# Antibody changes at a surface of L-dopachrome isomerase

The binder, an antibody Fv, covers a patch of L-dopachrome isomerase from *Pusillibacter faecalis* that spans the N-terminus, short helical and loop segments, a strand and the C-terminal tail. The patch mixes hydrophobic side chains with exposed charges. All structures here, and every gain, loss or unchanged result, are computed estimates rather than measurements.

Target: MPHIQVNATCPIDREQEQQLIAQIGDAISLLPGMKAEYLMIRLEDDCRLFFGGTGSCAFVEIDRFGRIPEEASQALTERLSDILERVLDISRDRMYLKYTENPYWGCHGRNF

Starting antibody: VH: EVQLVESGGGLVKPGGSLKLSCAASGFDDGGYEYSWVRQTPEKRLEWVAMIVLIFDDIYYPDSVKGRFTISRDNAKNTLYLQMSSLRSEDTAMYYCARTYPYDGEEYWGQGTLVTVSS VL: DIQMTQSPASQSASLGESVTITCLASQTVNHYLAWYQQKPGKSPQLLIYAVFYKADGVPSRFSGSGSGTKFSFKISSLQAEDFVSYYCQQDKSSPYTFGGGTKLEIK

This is the structural model for those sequences.
Amino acid sequence: MPHIQVNATCPIDREQEQQLIAQIGDAISLLPGMKAEYLMIRLEDDCRLFFGGTGSCAFVEIDRFGRIPEEASQALTERLSDILERVLDISRDRMYLKYTENPYWGCHGRNF
Amino acid sequence: EVQLVESGGGLVKPGGSLKLSCAASGFDDGGYEYSWVRQTPEKRLEWVAMIVLIFDDIYYPDSVKGRFTISRDNAKNTLYLQMSSLRSEDTAMYYCARTYPYDGEEYWGQGTLVTVSS
Amino acid sequence: DIQMTQSPASQSASLGESVTITCLASQTVNHYLAWYQQKPGKSPQLLIYAVFYKADGVPSRFSGSGSGTKFSFKISSLQAEDFVSYYCQQDKSSPYTFGGGTKLEIK
């Protein structure tokens, strides 16, 4: 019941895709109660994102059921920024990461 | 304020069966996980069954798989552990626990003793 | 199964001292690691979950650290009530396994 969406202006090839899935999967453990087997990852490449300056940029959305401790969000921001910088060559100065706490999350025809 | 009370423990011979109960003061659906955890005489803690309510997923370690069955009765706010083909190494204090993993909320009962001896 | 090796099995210390307990996992558990306290005759109680986070009501003198395969649990400024038993547990993959425990004794 966590969901992470990466929206990047650059293309994402198959090797980069595999690296992102594996590394974001490991990173979700930084959010208490969240497991990689329940994580849904959405990767959008070649996005029409317009952000001041030049070069590739990204917008990352982190959605989870329940509360996100401040220190956990700070740790995950650092880790995801490192991952996108290494795998996609996007400067951390050209990323936004947005966190959303969700009081309702449905699965298996029921809410958590 | 959540209370869990185990019952049904006792002395049983090898090969025998017992059914443990865990009465809860509220038996919530959703993101809660319910577990049976045992503590051996040597003080080792062993997780022996879990149900993840939202998915109706049930998990057992190999040591008890096929011999133990976790189940629930929502109308009675009760969790069960049916144990069969009991062995001497199943001798332990059996606890039930309720976990809400998203915020670290966890409650344990006080346990019920199962002794498997000839 | 992921084996959890907890050390030491027992530890002596004085009031006001600090102690550190270690758990090693046989394979990575990322941050899926909890610490429990058990007083004699009582059920275990969760102290720390996801390596770092204290459960409600847990004093600030308790802390956890680590990632992957090596984890530490620290008690600063030991109080009389802290001389009990402690267990780590991984909850990355079923079966969720516990360390062998550490009994903390007053010197």

Antibody residues are marked HC (heavy chain) or LC (light chain) and numbered sequentially along each chain; unmarked residues belong to the target. Each mutant is made from, and compared with, the reference: the best design so far.

## 1. CDR-H2, CDR-L2 and CDR-L3

HC F55Y with LC Y53F/Y96L is predicted to bind much worse. In the reference, HC F55 lies against Y38, C107 and H108, LC Y53 contacts P32, E71 and A72, and LC Y96 hydrogen-bonds to K35. Leucine cannot make that bond, but the mutant cannot be placed reliably and no single change can be blamed.

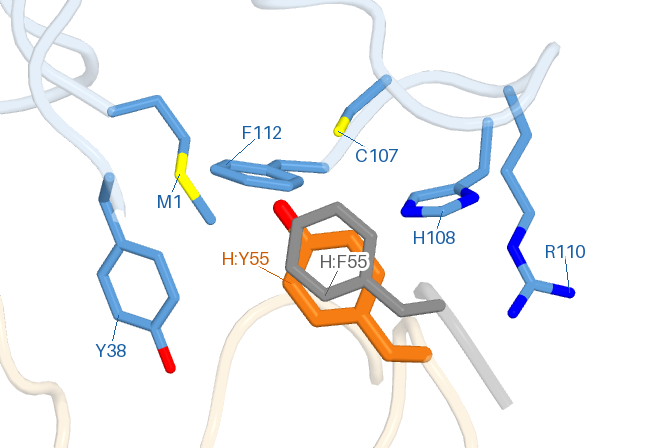
HC F55Y (old side chain gray, new orange) near target residues Y38, C107 and H108 (blue). Each close-up shows one of several predicted models, with close polar atoms joined by dashes; a bond that most other predictions lack is treated as absent in the text.

## 2. CDR-L1

With LC H31Y alone, predicted affinity falls sharply. The histidine hydrogen-bonds to S29 and rests against L30. The longer tyrosine may not fit there, although its placement is uncertain.

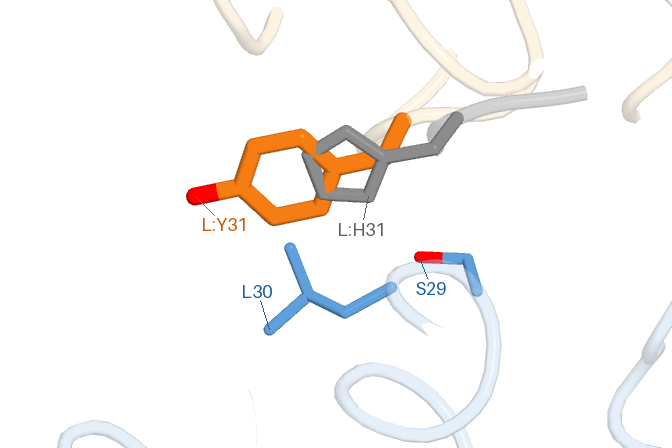
LC H31Y beside S29 and L30.

## 3. CDR-H2

HC I54L/Y59R is predicted to be tolerated, without benefit. HC R59 forms a salt bridge with E37, where the tyrosine only grazed Y38. Position HC 54 loses its backbone hydrogen bond to R110, whose salt bridge passes from HC D56 to HC D29. Gains and losses may cancel, and the reference stays.

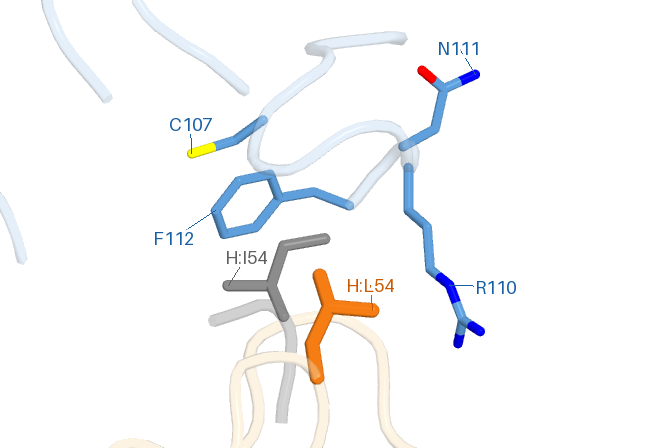
HC I54L near R110, N111 and F112.

## 4. CDR-H3

HC D103T is predicted to be severely damaging. The aspartate has no steady target contact and the mutant has no dependable pose, so contacts do not explain the loss.

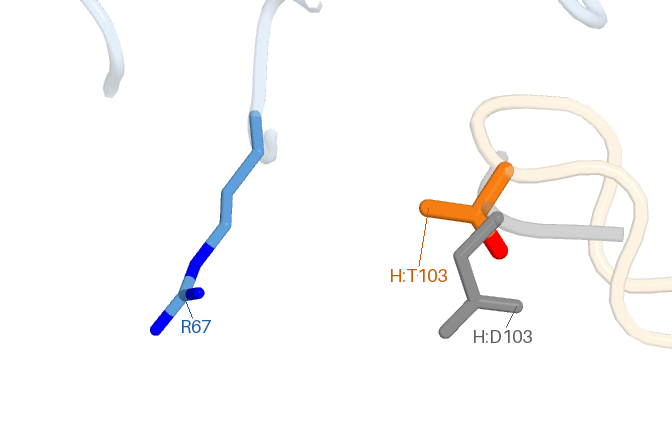
HC D103T with R67.

## 5. CDR-H2, CDR-H3 and CDR-L1

Predicted affinity falls steeply for HC D56N/Y102F with LC Y32W. The changes remove the charge that pairs with R110, delete a hydroxyl near M34 and F65, and enlarge the ring that hydrogen-bonds to the M34 backbone. No credible complex emerges, and the effects cannot be separated.

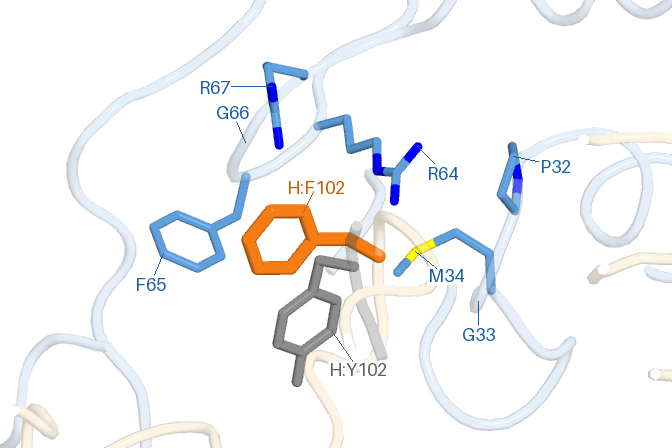
HC Y102F near M34, R64 and F65.

## 6. CDR-H2 and CDR-H3

HC Y59R/Y102F is predicted to bind better and becomes the reference. HC R59 again pairs with E37. HC F102 gives up M1 and G33 but keeps M34, F65 and F112, hydrophobic neighbors that plausibly suit a ring without a hydroxyl. The gain, which neither change can claim alone, comes despite losing the HC D56 salt bridge to R110 and the LC Y96 hydrogen bond to K35.

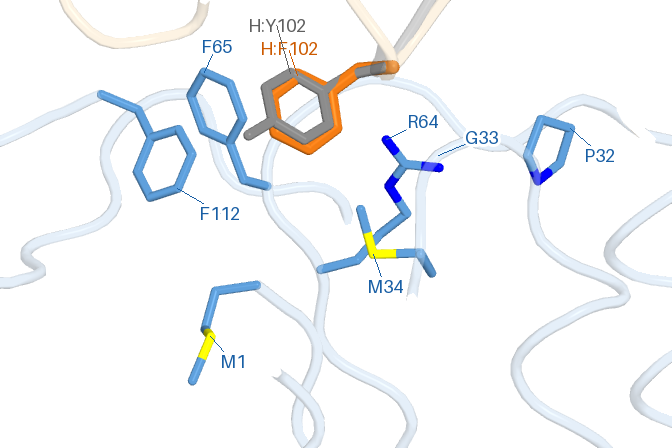
HC Y102F among M34, F65 and F112.

## 7. CDR-H2 and CDR-H3

HC F55L/P101Y/F102L is predicted to be harmful. HC L55 keeps the ring's contacts and adds F112 and a backbone bond to H108. HC Y101 reaches M1 but loses the proline's backbone bond to G33, while HC L102 keeps F65 and gains R64 at the expense of M34 and F112. Poorer filling of this hydrophobic site may outweigh the additions.

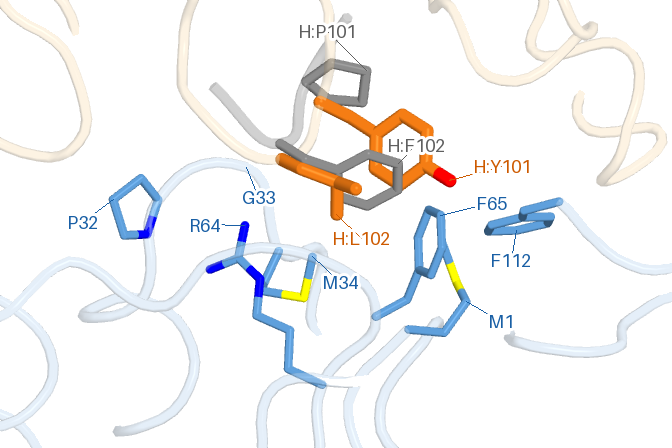
HC P101Y/F102L near M1, M34, R64, F65 and F112.

## 8. CDR-H1, CDR-H2 and CDR-L1

Predicted affinity rises with HC G30L/F55L and LC N30Y, and all three are carried forward. HC L30 nestles against C107, H108, R110 and F112, where glycine made no lasting contact. HC L55 moves from M1 and C107 toward E37, retaining Y38, and LC Y30 adds a hydrogen bond to its contact with D26. Broader coverage of the tail and the new bond may both contribute.

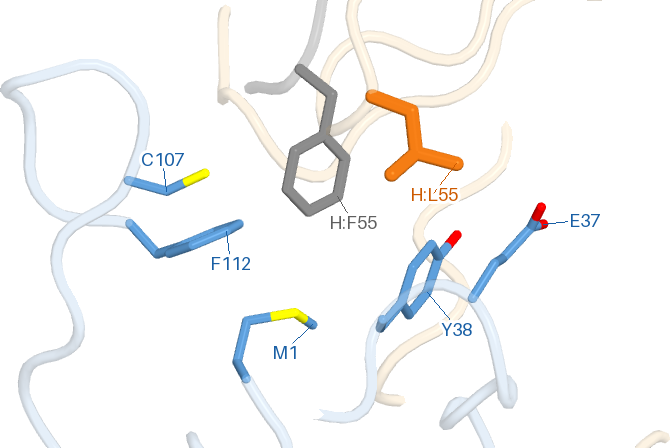
HC F55L near E37, Y38 and C107.

## 9. CDR-H2, light-chain framework and CDR-L3

HC D56E with LC Y49L/D91E is predicted to bind worse and is dropped. Position HC 56 still only brushes H108, LC 49 still meets P32, and LC 91 loses a marginal contact with K35. The cost may be indirect, since HC L30 comes away from C107, H108 and F112.

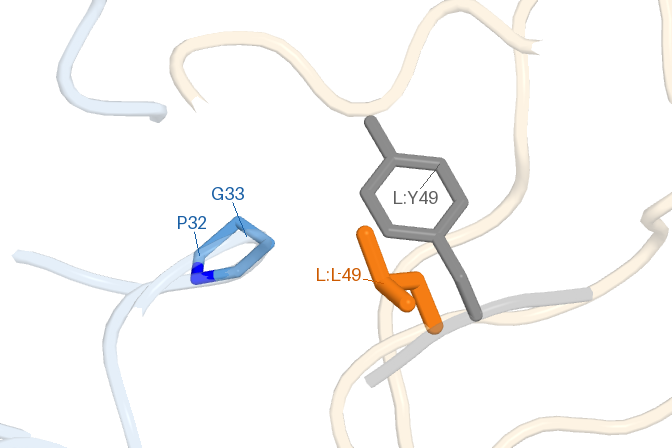
LC Y49L beside P32 and G33.

## 10. CDR-L1

LC Y30F/Y32W is predicted to be highly damaging. Both tyrosines make hydrogen bonds in the reference, LC Y30 to D26 and LC Y32 to the M34 backbone, and both hydroxyls are removed. The pose is unreliable, but a second large loss involving LC Y32W casts suspicion on that change.

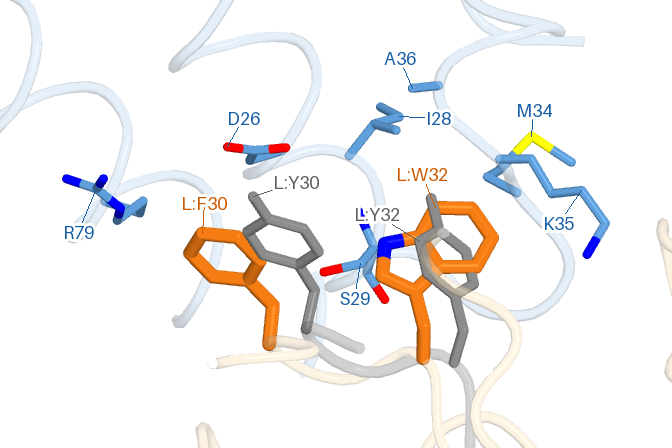
LC Y30F/Y32W near D26, S29, M34 and K35.

## 11. CDR-H1 and CDR-L2

For HC G31L with LC Y53R, predicted affinity falls markedly. The glycine skims F112, and the tyrosine lies on P32, P69 and E71. Leucine may crowd the tail, or arginine may cover the prolines poorly; without a trustworthy pose, both remain conjecture.

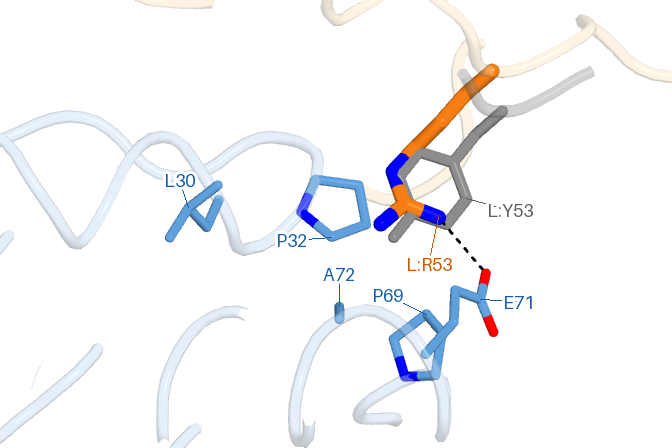
LC Y53R near P32, P69 and E71.

## 12. CDR-H2

HC I54L alone is predicted to be harmless but no improvement, so isoleucine stays. Both side chains contact M1, Y38 and F112 and keep a backbone bond to H108; leucine also reaches C107. Either branching pattern appears to fit.

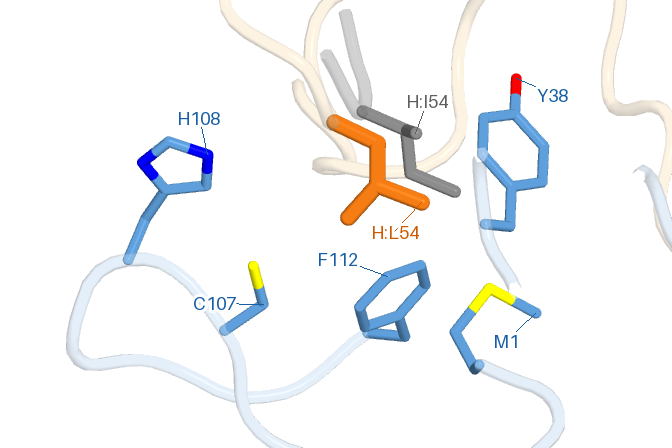
HC I54L among M1, Y38, C107, H108 and F112.

## 13. CDR-L1 and CDR-L2

LC Y32L/A50F is predicted to bind far worse. Leucine cannot reproduce the tyrosine's bond to the M34 backbone, and phenylalanine adds bulk where alanine already touches P32. Either could be responsible, as the mutant's position is unresolved.

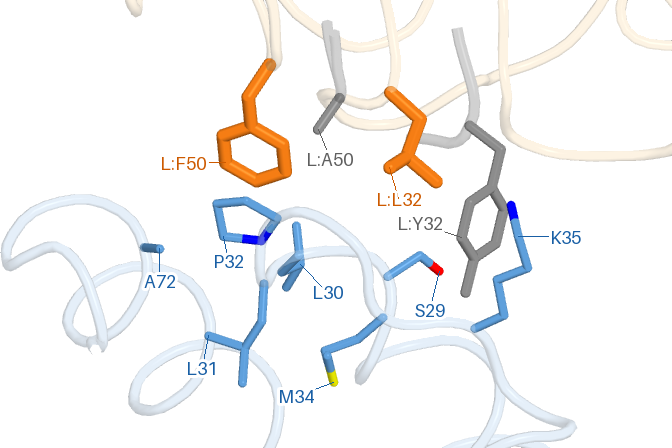
LC Y32L/A50F near S29, P32, M34 and K35.

## 14. CDR-H3

HC P101L/F102I is predicted to be strongly harmful. The pose shifts: HC L101, replacing a lightly engaged proline, takes over the backbone bond to R64, and HC I102 leaves M1, M34 and F112 for G66 and R67, keeping F65. HC L30 also loses most of its hold on the tail. As in mutant 7, the proline, the ring or both seem to position this loop.

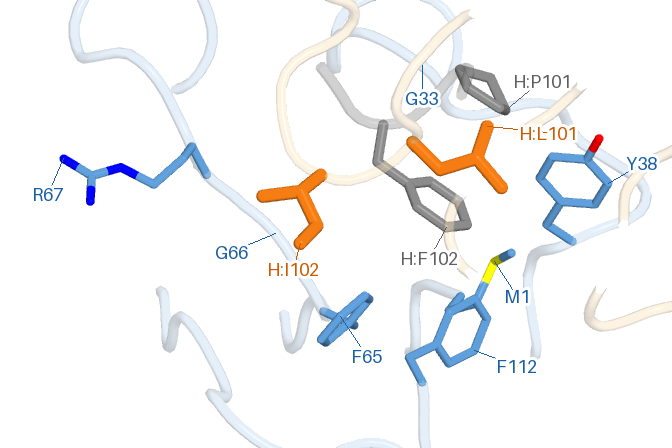
HC P101L/F102I near F65, G66, R67 and F112.

## 15. CDR-L1

Predicted affinity falls with LC Y32D alone. The new aspartate and LC D91 both form salt bridges with K35, but the ring's contacts with S29 and K35 and its bond to the M34 backbone disappear. Charge pairing at an exposed lysine apparently does not replace the tyrosine's fit.

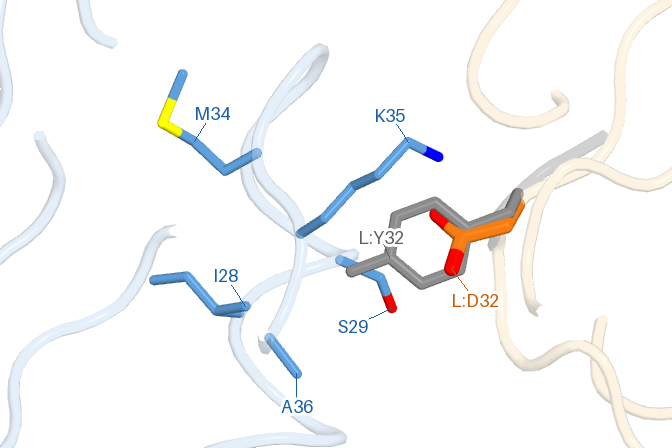
LC Y32D near S29, M34 and K35.

## 16. CDR-H1

HC L30I is predicted to be advantageous and enters the reference. Isoleucine keeps C107, R110 and F112 and gives up H108. Its β-branched shape may suit the site or steady the loop; the contacts alone do not account for the gain.

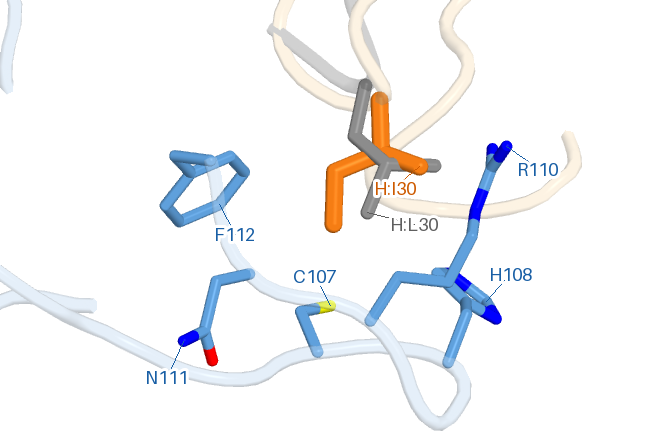
HC L30I near C107, H108, R110 and F112.

## 17. CDR-H1, CDR-H2 and light-chain framework

HC I30F/R59S with LC Y49D is predicted to bind much worse. HC F30 trades C107 for H108 and N111, HC S59 loses the E37 salt bridge, and LC D49 exchanges contact with P32 for a bond to the G33 backbone. Hydrogen bonds from LC Y32 to M34 and the HC L53 backbone to H108 also disappear, so the damage may have several sources.

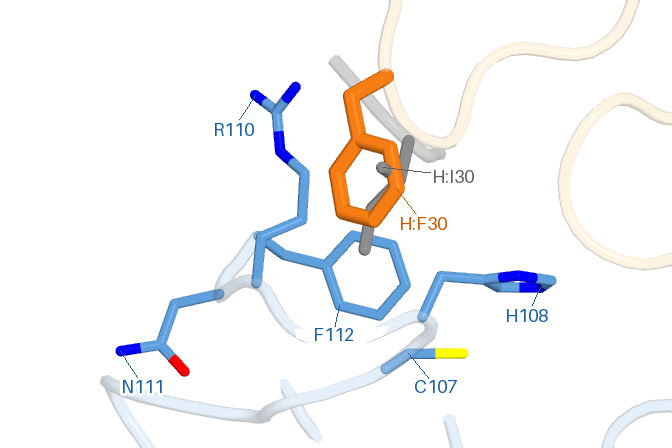
HC I30F near C107, H108, N111 and F112.

## 18. CDR-H3

HC Y100L is predicted to be very damaging. The tyrosine only just reaches F65 and F112, and leucine makes no steady contact. LC Y32 also loses its bond to the M34 backbone, suggesting that the ring supports neighboring loops.

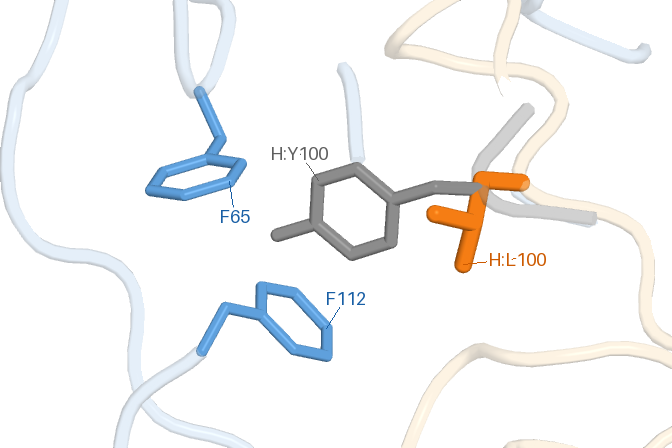
HC Y100L with F65 and F112.

## The resulting design and the target's preferences

Mutant 16 is the best overall. It carries HC G30I/F55L/Y59R/Y102F and LC N30Y, has a confidently modelled interface, and is predicted to bind far better than the starting antibody.

Final antibody: VH: EVQLVESGGGLVKPGGSLKLSCAASGFDDIGYEYSWVRQTPEKRLEWVAMIVLILDDIRYPDSVKGRFTISRDNAKNTLYLQMSSLRSEDTAMYYCARTYPFDGEEYWGQGTLVTVSS VL: DIQMTQSPASQSASLGESVTITCLASQTVYHYLAWYQQKPGKSPQLLIYAVFYKADGVPSRFSGSGSGTKFSFKISSLQAEDFVSYYCQQDKSSPYTFGGGTKLEIK

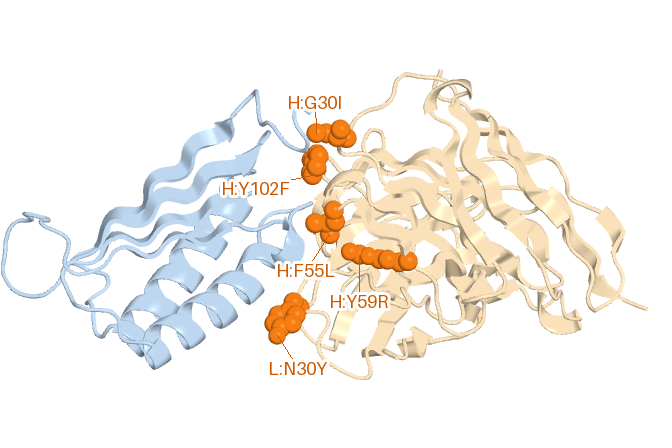
The final complex, with the target pale blue, the antibody pale orange and changed side chains as orange spheres.

On the heavy chain, the predictions favor isoleucine at HC 30 against C107, R110 and F112, isoleucine or leucine at HC 54 against Y38 and F112, and phenylalanine at HC 102 among M1, M34, F65 and F112. HC L55 covers Y38, while HC R59 pairs with E37 and HC D28 with R110. The gains involving HC 55, 59 and 102 come only from combined changes.

On the light chain, they favor rings that also hydrogen-bond: LC Y30 to D26 (likewise never changed alone), LC H31 to S29, and LC Y32 to the M34 and A36 backbone. LC Y49, A50 and Y53 surround P32.

The predictions argue against enlarging LC H31, trading LC Y32 for a salt bridge, or replacing HC P101 and F102 together. They also favor keeping HC Y100 and D103, whose replacement is costly despite little direct contact with the target.